Biochemist: The target is a DUF4817 domain-containing protein from Trichonephila clavipes, possibly just one domain of it: MAEYTNADKADMILAYGATDCNGRAAQRLYAERHPIRRTPAHTMFARLHQQLCETGSFRRQHVIEIGRHVPN

The starting design is a nanobody, numbered sequentially rather than by an antibody scheme: QVQLVESGGGLVQAGGSLRLSCAASGSDSSLKVMGWYRQAPGKQRELVAAIVSFSLILYADSVKGRFTLSRDNAKNTVYLQMNSLKPEDTAVYYCNVNNLTRYWGQGTQVTVSS

Computed backbone of the complex, before any changes:
């Protein structure tokens, strides 16, 4: 499965902010703006936002997500 | 409806600083995501910085550490402080409100001479 690019993630975060940090609304808006791209699950928007707030990085392997069991 | 009024562009020597301002008028929802894009001649418009939420400001990698985006909620205004300017920062800078409908300012020219 291909990972999302940093450009894709930036567009997800812009959609999340534009919908007042509402994951389901962000998913719909992202799909409308980028109809050819693979649309992530609605829960990814909040997770990505939290990841950036904690680390400032899109890199998954160096991020501990709250509420998930991820090896350090 | 949202109107965006930009100011602060101009000509500056490399290493110099400029401060761009963008005042927004309209509904409160228009201030959810505010920021700046830029477009150099022959290039696509690119994101520079955006306030995404209370907790997060997103910056392009090329401007991190040099540019600072801030917001004055009382005036519905965002500021882009541009330090250590380089000739490659030369572009038209556009204020943006990124809601369900995207709104753009008229653009302000920033020219950085060597």
């Amino acid at each position: 499965m291909a990972e999302y690019t940093n450009a894709d993630k930036a567009d997800m975060i812009l959609a999340y902010g534009a919908t007042d940090c509402n994951g389901r609304a962000a998913q719909r808006l992202y799909a409308e703006r980028h109809p050819i791209r693979r649309t992530p699950a609605h829960t990814m928007f909040a997770r990505l936002h939290q990841q950036l707030c904690e680390t400032g990085s899109f890199r998954r392997q160096h991020v501990i997500e709250i509420g998930r069991h991820v090896p350090n | 409806q949202v109107q965006l009024v930009e100011s602060g562009g101009g000509l500056v020597q490399a290493g110099g600083s400029l401060r761009l301002s963008c005042a927004a008028s309209g509904s409160d929802s228009s201030l959810k995501v505010m920021g700046w894009y830029r477009q150099a001649p022959g290039k696509q418009r690119e994101l520079v910085a955006a306030i995404v939420s209370f907790s997060l400001i997103l910056y392009a990698d090329s401007v991190k550490g040099r540019f600072t985006l801030s917001r004055d909620n009382a005036k519905n205004t965002v500021y882009l402080q541009m330090n250590s300017l380089k000739p490659e920062d030369t572009a038209v800078y556009y204020c943006n409100v990124n809601n369900l409908t995207r709104y753009w300012g008229q653009g302000t020219q920033v020219t950085v001479s060597s």

How does it sit?

Structural biologist: Nothing here is measured; the structures and all effects on binding are computed. In CDR1, Lys32 and Val33 lie against target Asp20, Gly17 and Ala18. In CDR2, Val52, Leu56 and Leu58 cover target Ile13, Leu52 and Ala10, while Ser53 hydrogen-bonds to target His49. In CDR3, Leu100 meets target Leu29, and Asn98, Asn99 and Arg102 gather around target Arg33.

Biochemist: What do the substitutions V52L and L100F do?

Structural biologist: They are expected to reduce affinity. The smaller originals touched target Ile13 and Leu29, and the candidate cannot be placed reliably. Crowding at either site is possible.

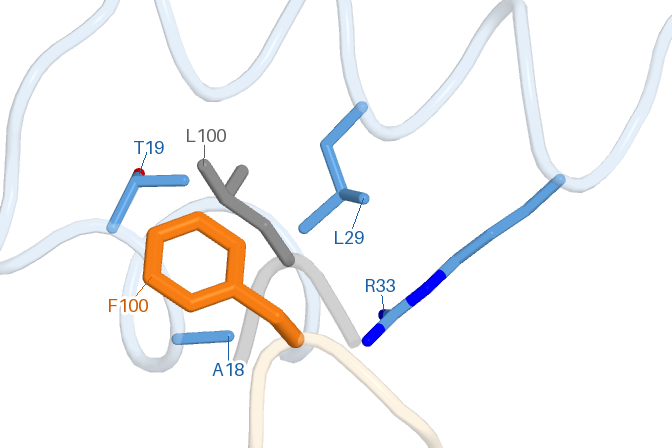
Close-up of L100F near target Leu29 and Arg33, with the old side chain gray, the new one orange and target residues blue. These views use one predicted model apiece and draw its polar contacts as dashes; a bond that most other predictions lack is treated as absent in the text.

Biochemist: And K32Y, in CDR1?

Structural biologist: Predicted affinity falls sharply. Lysine lay against target Asp20, and tyrosine leaves no dependable binding arrangement. That acidic neighbor probably prefers a flexible, positive side chain to a neutral ring.

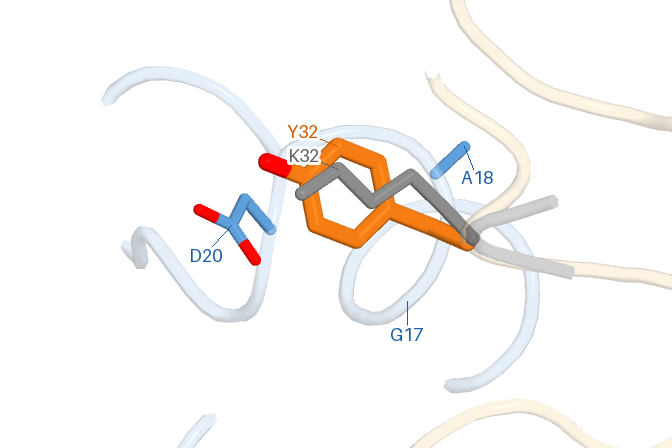
K32Y laid onto the earlier design's pose, with target Gly17, Ala18 and Asp20.

Biochemist: What about L100S with R102Q?

Structural biologist: This pair is expected to enhance affinity and becomes the parent sequence. As the binder repositions, Ser100 gives up leucine's contact with target Leu29 but hydrogen-bonds to the backbone of target Ala18 and, through its own backbone, to target Arg33. Gln102 removes a positive charge beside that arginine, and binder Asn98 gains contact with Ala18. Added bonds and relieved repulsion could both contribute.

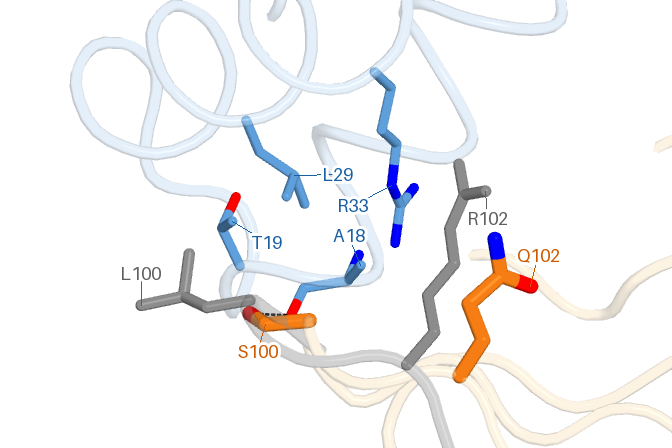
L100S and R102Q with target Ala18, Leu29 and Arg33.

Biochemist: How do S53A and S55D fare?

Structural biologist: Affinity is expected to drop. Alanine cannot make Ser53's hydrogen bond to target His49, and aspartate puts a charge where Ser55 only grazed the target. With no trustworthy placement, the cause stays open.

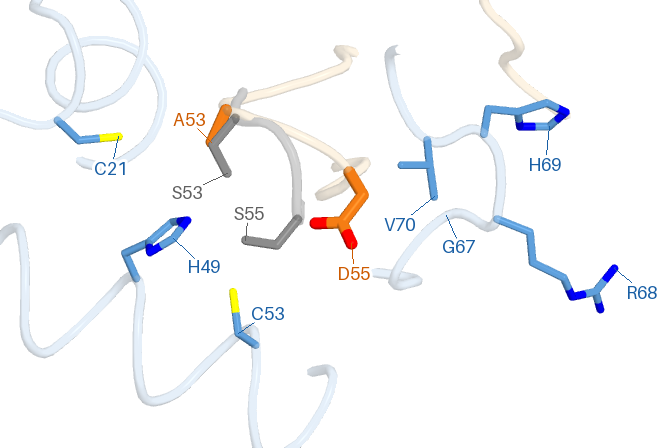
S53A and S55D with target residues including His49, Cys53 and Arg68.

Biochemist: Suppose we take I51L and L56V.

Structural biologist: Expect reduced affinity. Binder position 51 still touches target His69, but the shorter Val56 keeps only target Leu52 and Cys53, losing His49 and Ile66. Two CDR3 contacts with target Ala18 also go. Leucine's reach at 56 may matter.

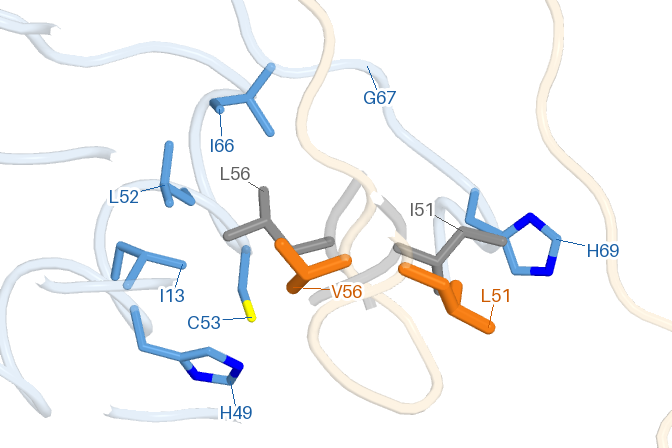
I51L and L56V with target His49, Leu52, Cys53, Ile66 and His69.

Biochemist: What does S53Q do?

Structural biologist: It is expected to weaken binding. Glutamine leaves target His49 to hydrogen-bond with target Asp20 and the Gly17 backbone. The binder moves and gains some contacts, but its Val52 loses target Ile13, and its Asn98 and Ser100 each lose a contact with target Ala18. Those losses may outweigh the gains.

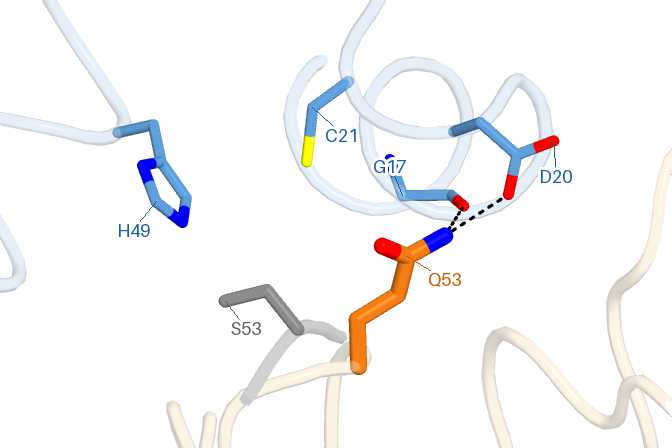
S53Q with target Gly17, Asp20, Cys21 and His49.

Biochemist: And S55G together with Y59S?

Structural biologist: Lower affinity is predicted. Gly55 loses serine's faint contacts, Ser59 only brushes target Glu65 where tyrosine rested against it, and binder Asn98 leaves target Ala18. Losing the broad aromatic surface is a plausible cause, though untested alone.

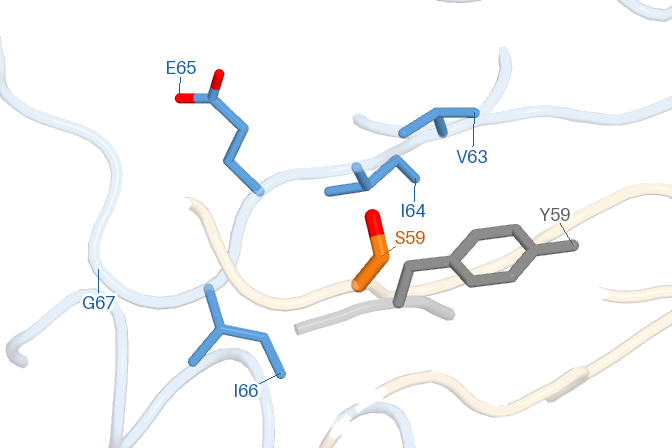
Y59S beside the target stretch from Val63 to Gly67.

Biochemist: Does S30N change anything?

Structural biologist: Expected affinity stays about level, so the parent sequence stands. Serine had no lasting contact and asparagine merely skims target Asp20, as suits a position at the rim.

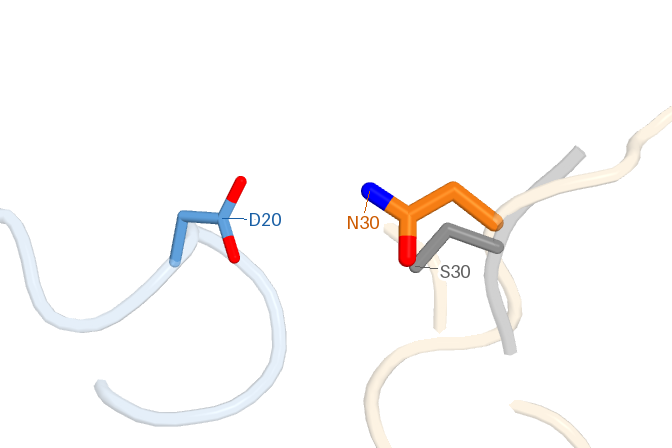
S30N with target Asp20.

Biochemist: What happens with K32R?

Structural biologist: No real change in affinity is expected, and lysine stays. In the parent sequence it forms a salt bridge with target Asp20. Arginine, with the binder repositioned, still touches Asp20 but trades that bridge for a hydrogen bond to the target's Ala18 backbone, apparently an even exchange.

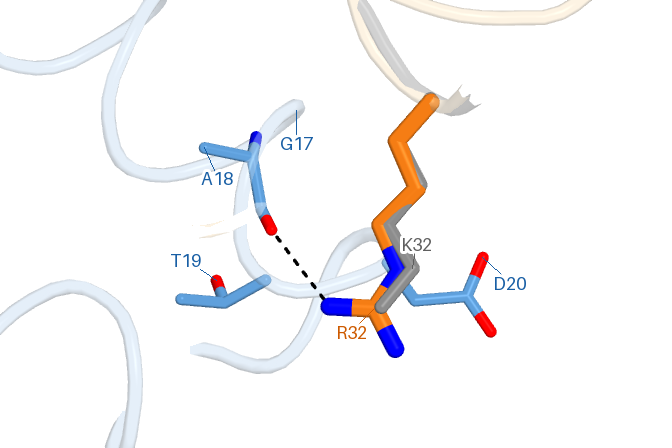
K32R with target Gly17, Ala18, Thr19 and Asp20.

Biochemist: How about S53Q combined with N98D?

Structural biologist: Together they are expected to enhance affinity, and both enter the parent sequence. Gln53 exchanges target His49 for the Gly17 backbone and Cys21. Asp98 turns a hydrogen bond with target Arg33 into a salt bridge while still touching target Ala18. Since S53Q alone was unfavorable, N98D makes the difference here, presumably through charge pairing.

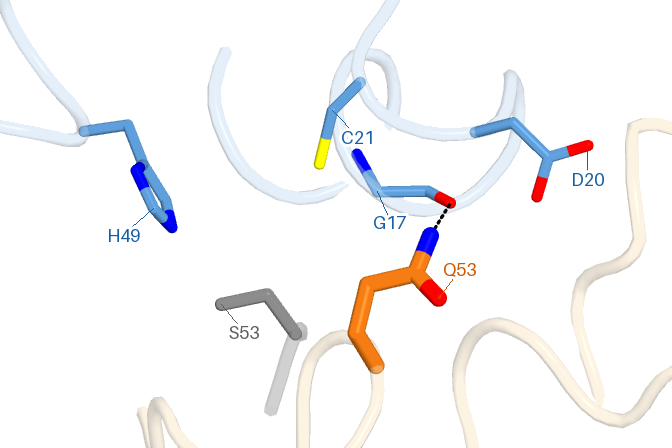
S53Q with target Gly17, Asp20, Cys21 and His49.

Biochemist: What of L58T and D98E?

Structural biologist: A large loss of affinity is expected, and no convincing complex emerges. Threonine is shorter and more polar than the leucine that covered target Ala10, Ile13 and Leu14. Glutamate keeps the charge, but its extra length could spoil the bridge to target Arg33. Either might be responsible.

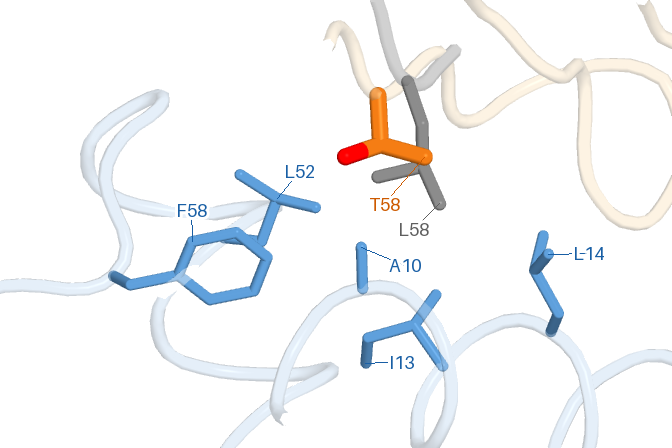
L58T with target residues including Ala10, Ile13 and Leu14.

Biochemist: And Q53H?

Structural biologist: Predicted affinity hardly moves, so glutamine remains. Histidine keeps target Cys21 but drops the bond to target Gly17. The binder resettles, losing the salt bridge from its Lys32 and its hold on target Leu52 while gaining target His62 and Ile66, which may compensate.

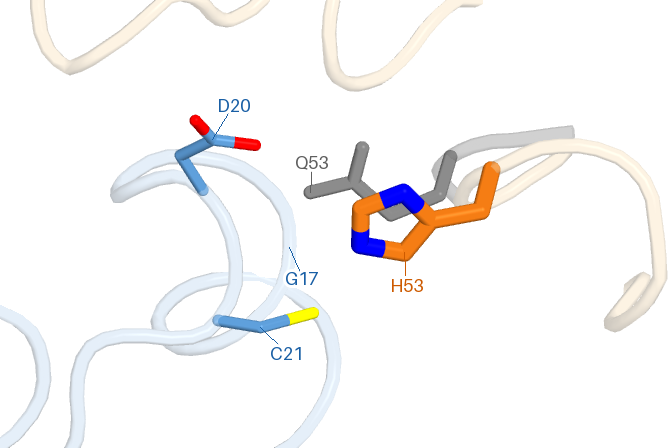
Q53H with target Gly17, Asp20 and Cys21, the old binder laid onto the new pose.

Biochemist: Where do V33L and N99D lead?

Structural biologist: To a reduction in expected affinity. Leu33 adds target Leu14 to valine's contacts, but the binder is displaced and its Lys32 loses both target Ala18 and the Asp20 salt bridge. Binder position 99 only grazes Ala18 either way, so extra bulk at 33 is the likelier cause.

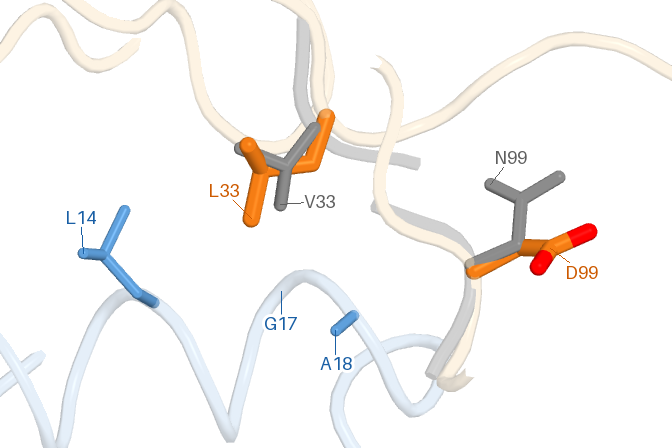
V33L and N99D with target Leu14, Gly17 and Ala18, the old binder laid onto the new pose.

Biochemist: And N99D paired with L58I?

Structural biologist: That candidate is expected to leave affinity essentially unchanged, and neither substitution is kept. Ile58 retains leucine's hydrophobic contacts and adds target Leu52, while Asp99 remains marginal. The binder adjusts, its Leu47 reaching target Leu14 and its Asp61 bonding to target Asn6, so more contacts need not mean tighter predicted binding.

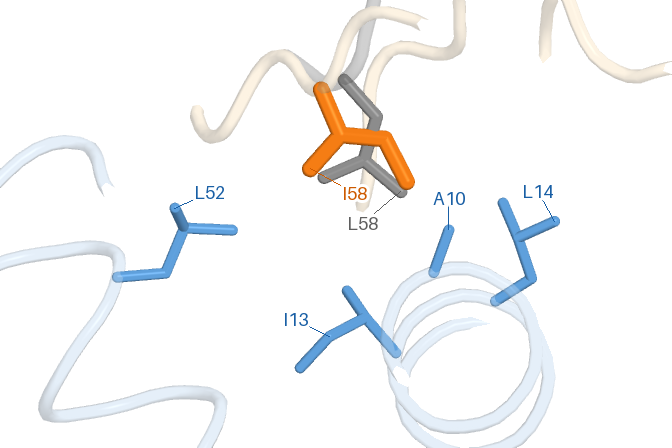
L58I with target Ala10, Ile13, Leu14 and Leu52.

Biochemist: What does F54G do in CDR2?

Structural biologist: It is expected to enhance affinity and joins the parent sequence. Neither residue touches the target consistently, so contacts do not explain this. The binder does sit differently; perhaps glycine lets the loop relax.

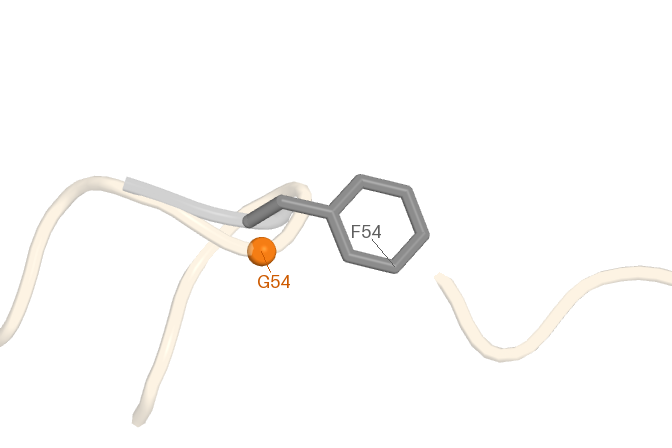
F54G with the old binder laid onto the new pose and no target residue close enough to draw.

Biochemist: And L58G with N99S?

Structural biologist: Affinity is expected to fall steeply. Leu58 lay against target Ile13, Leu14 and Ile64, whereas glycine only skims target Val63 and Ile66 in a rearranged complex. Binder position 99 still just brushes target Ala18, so the stripped hydrophobic contact is the probable cause.

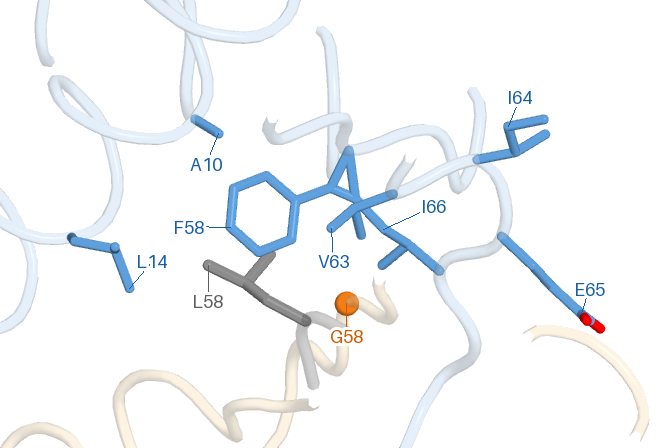
L58G with target residues including Leu14, Val63, Ile64 and Ile66.

Biochemist: Which design comes out best overall?

Structural biologist: The one carrying S53Q, F54G, N98D, L100S and R102Q. Its predicted affinity is far above the start's, with moderate confidence in the interface: QVQLVESGGGLVQAGGSLRLSCAASGSDSSLKVMGWYRQAPGKQRELVAAIVQGSLILYADSVKGRFTLSRDNAKNTVYLQMNSLKPEDTAVYYCNVDNSTQYWGQGTQVTVSS

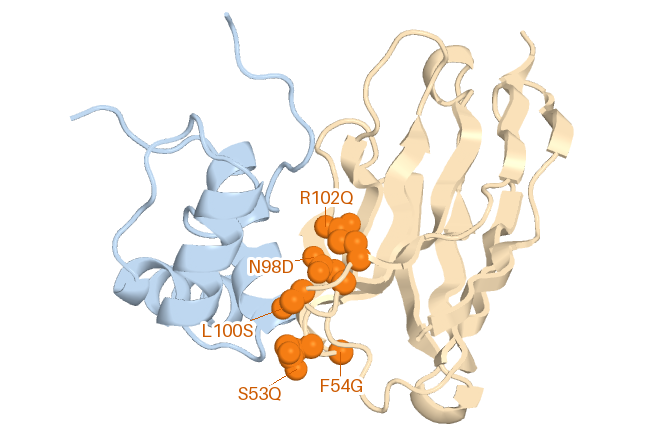
The whole final complex, target pale blue and binder pale orange, with side chains that differ from the start as orange spheres.

Biochemist: So what does this target want from a binder?

Structural biologist: The predictions favor a hydrophobic patch flanked by complementary charges. Binder Val52, Leu56 and Leu58 cover target Ile13, Leu14 and Leu52, with isoleucine tolerated at 58 and Tyr59 against the neighboring loop. Compact Val33 fits over target Gly17 and Ala18. Target Asp20 suits lysine or arginine at binder position 32, while target Arg33 suits aspartate at 98 and neutral glutamine at 102. Small, polar Ser100 bonds to the target backbone. Glycine is favored at binder position 54, and glutamine or histidine serves at 53 alongside Asp98.

The predictions argue against tyrosine at binder position 32. Less certainly, because those substitutions came in pairs, they also argue against shrinking 56, 58 or 59, enlarging 33, 52 or 100, and placing a positive charge beside target Arg33.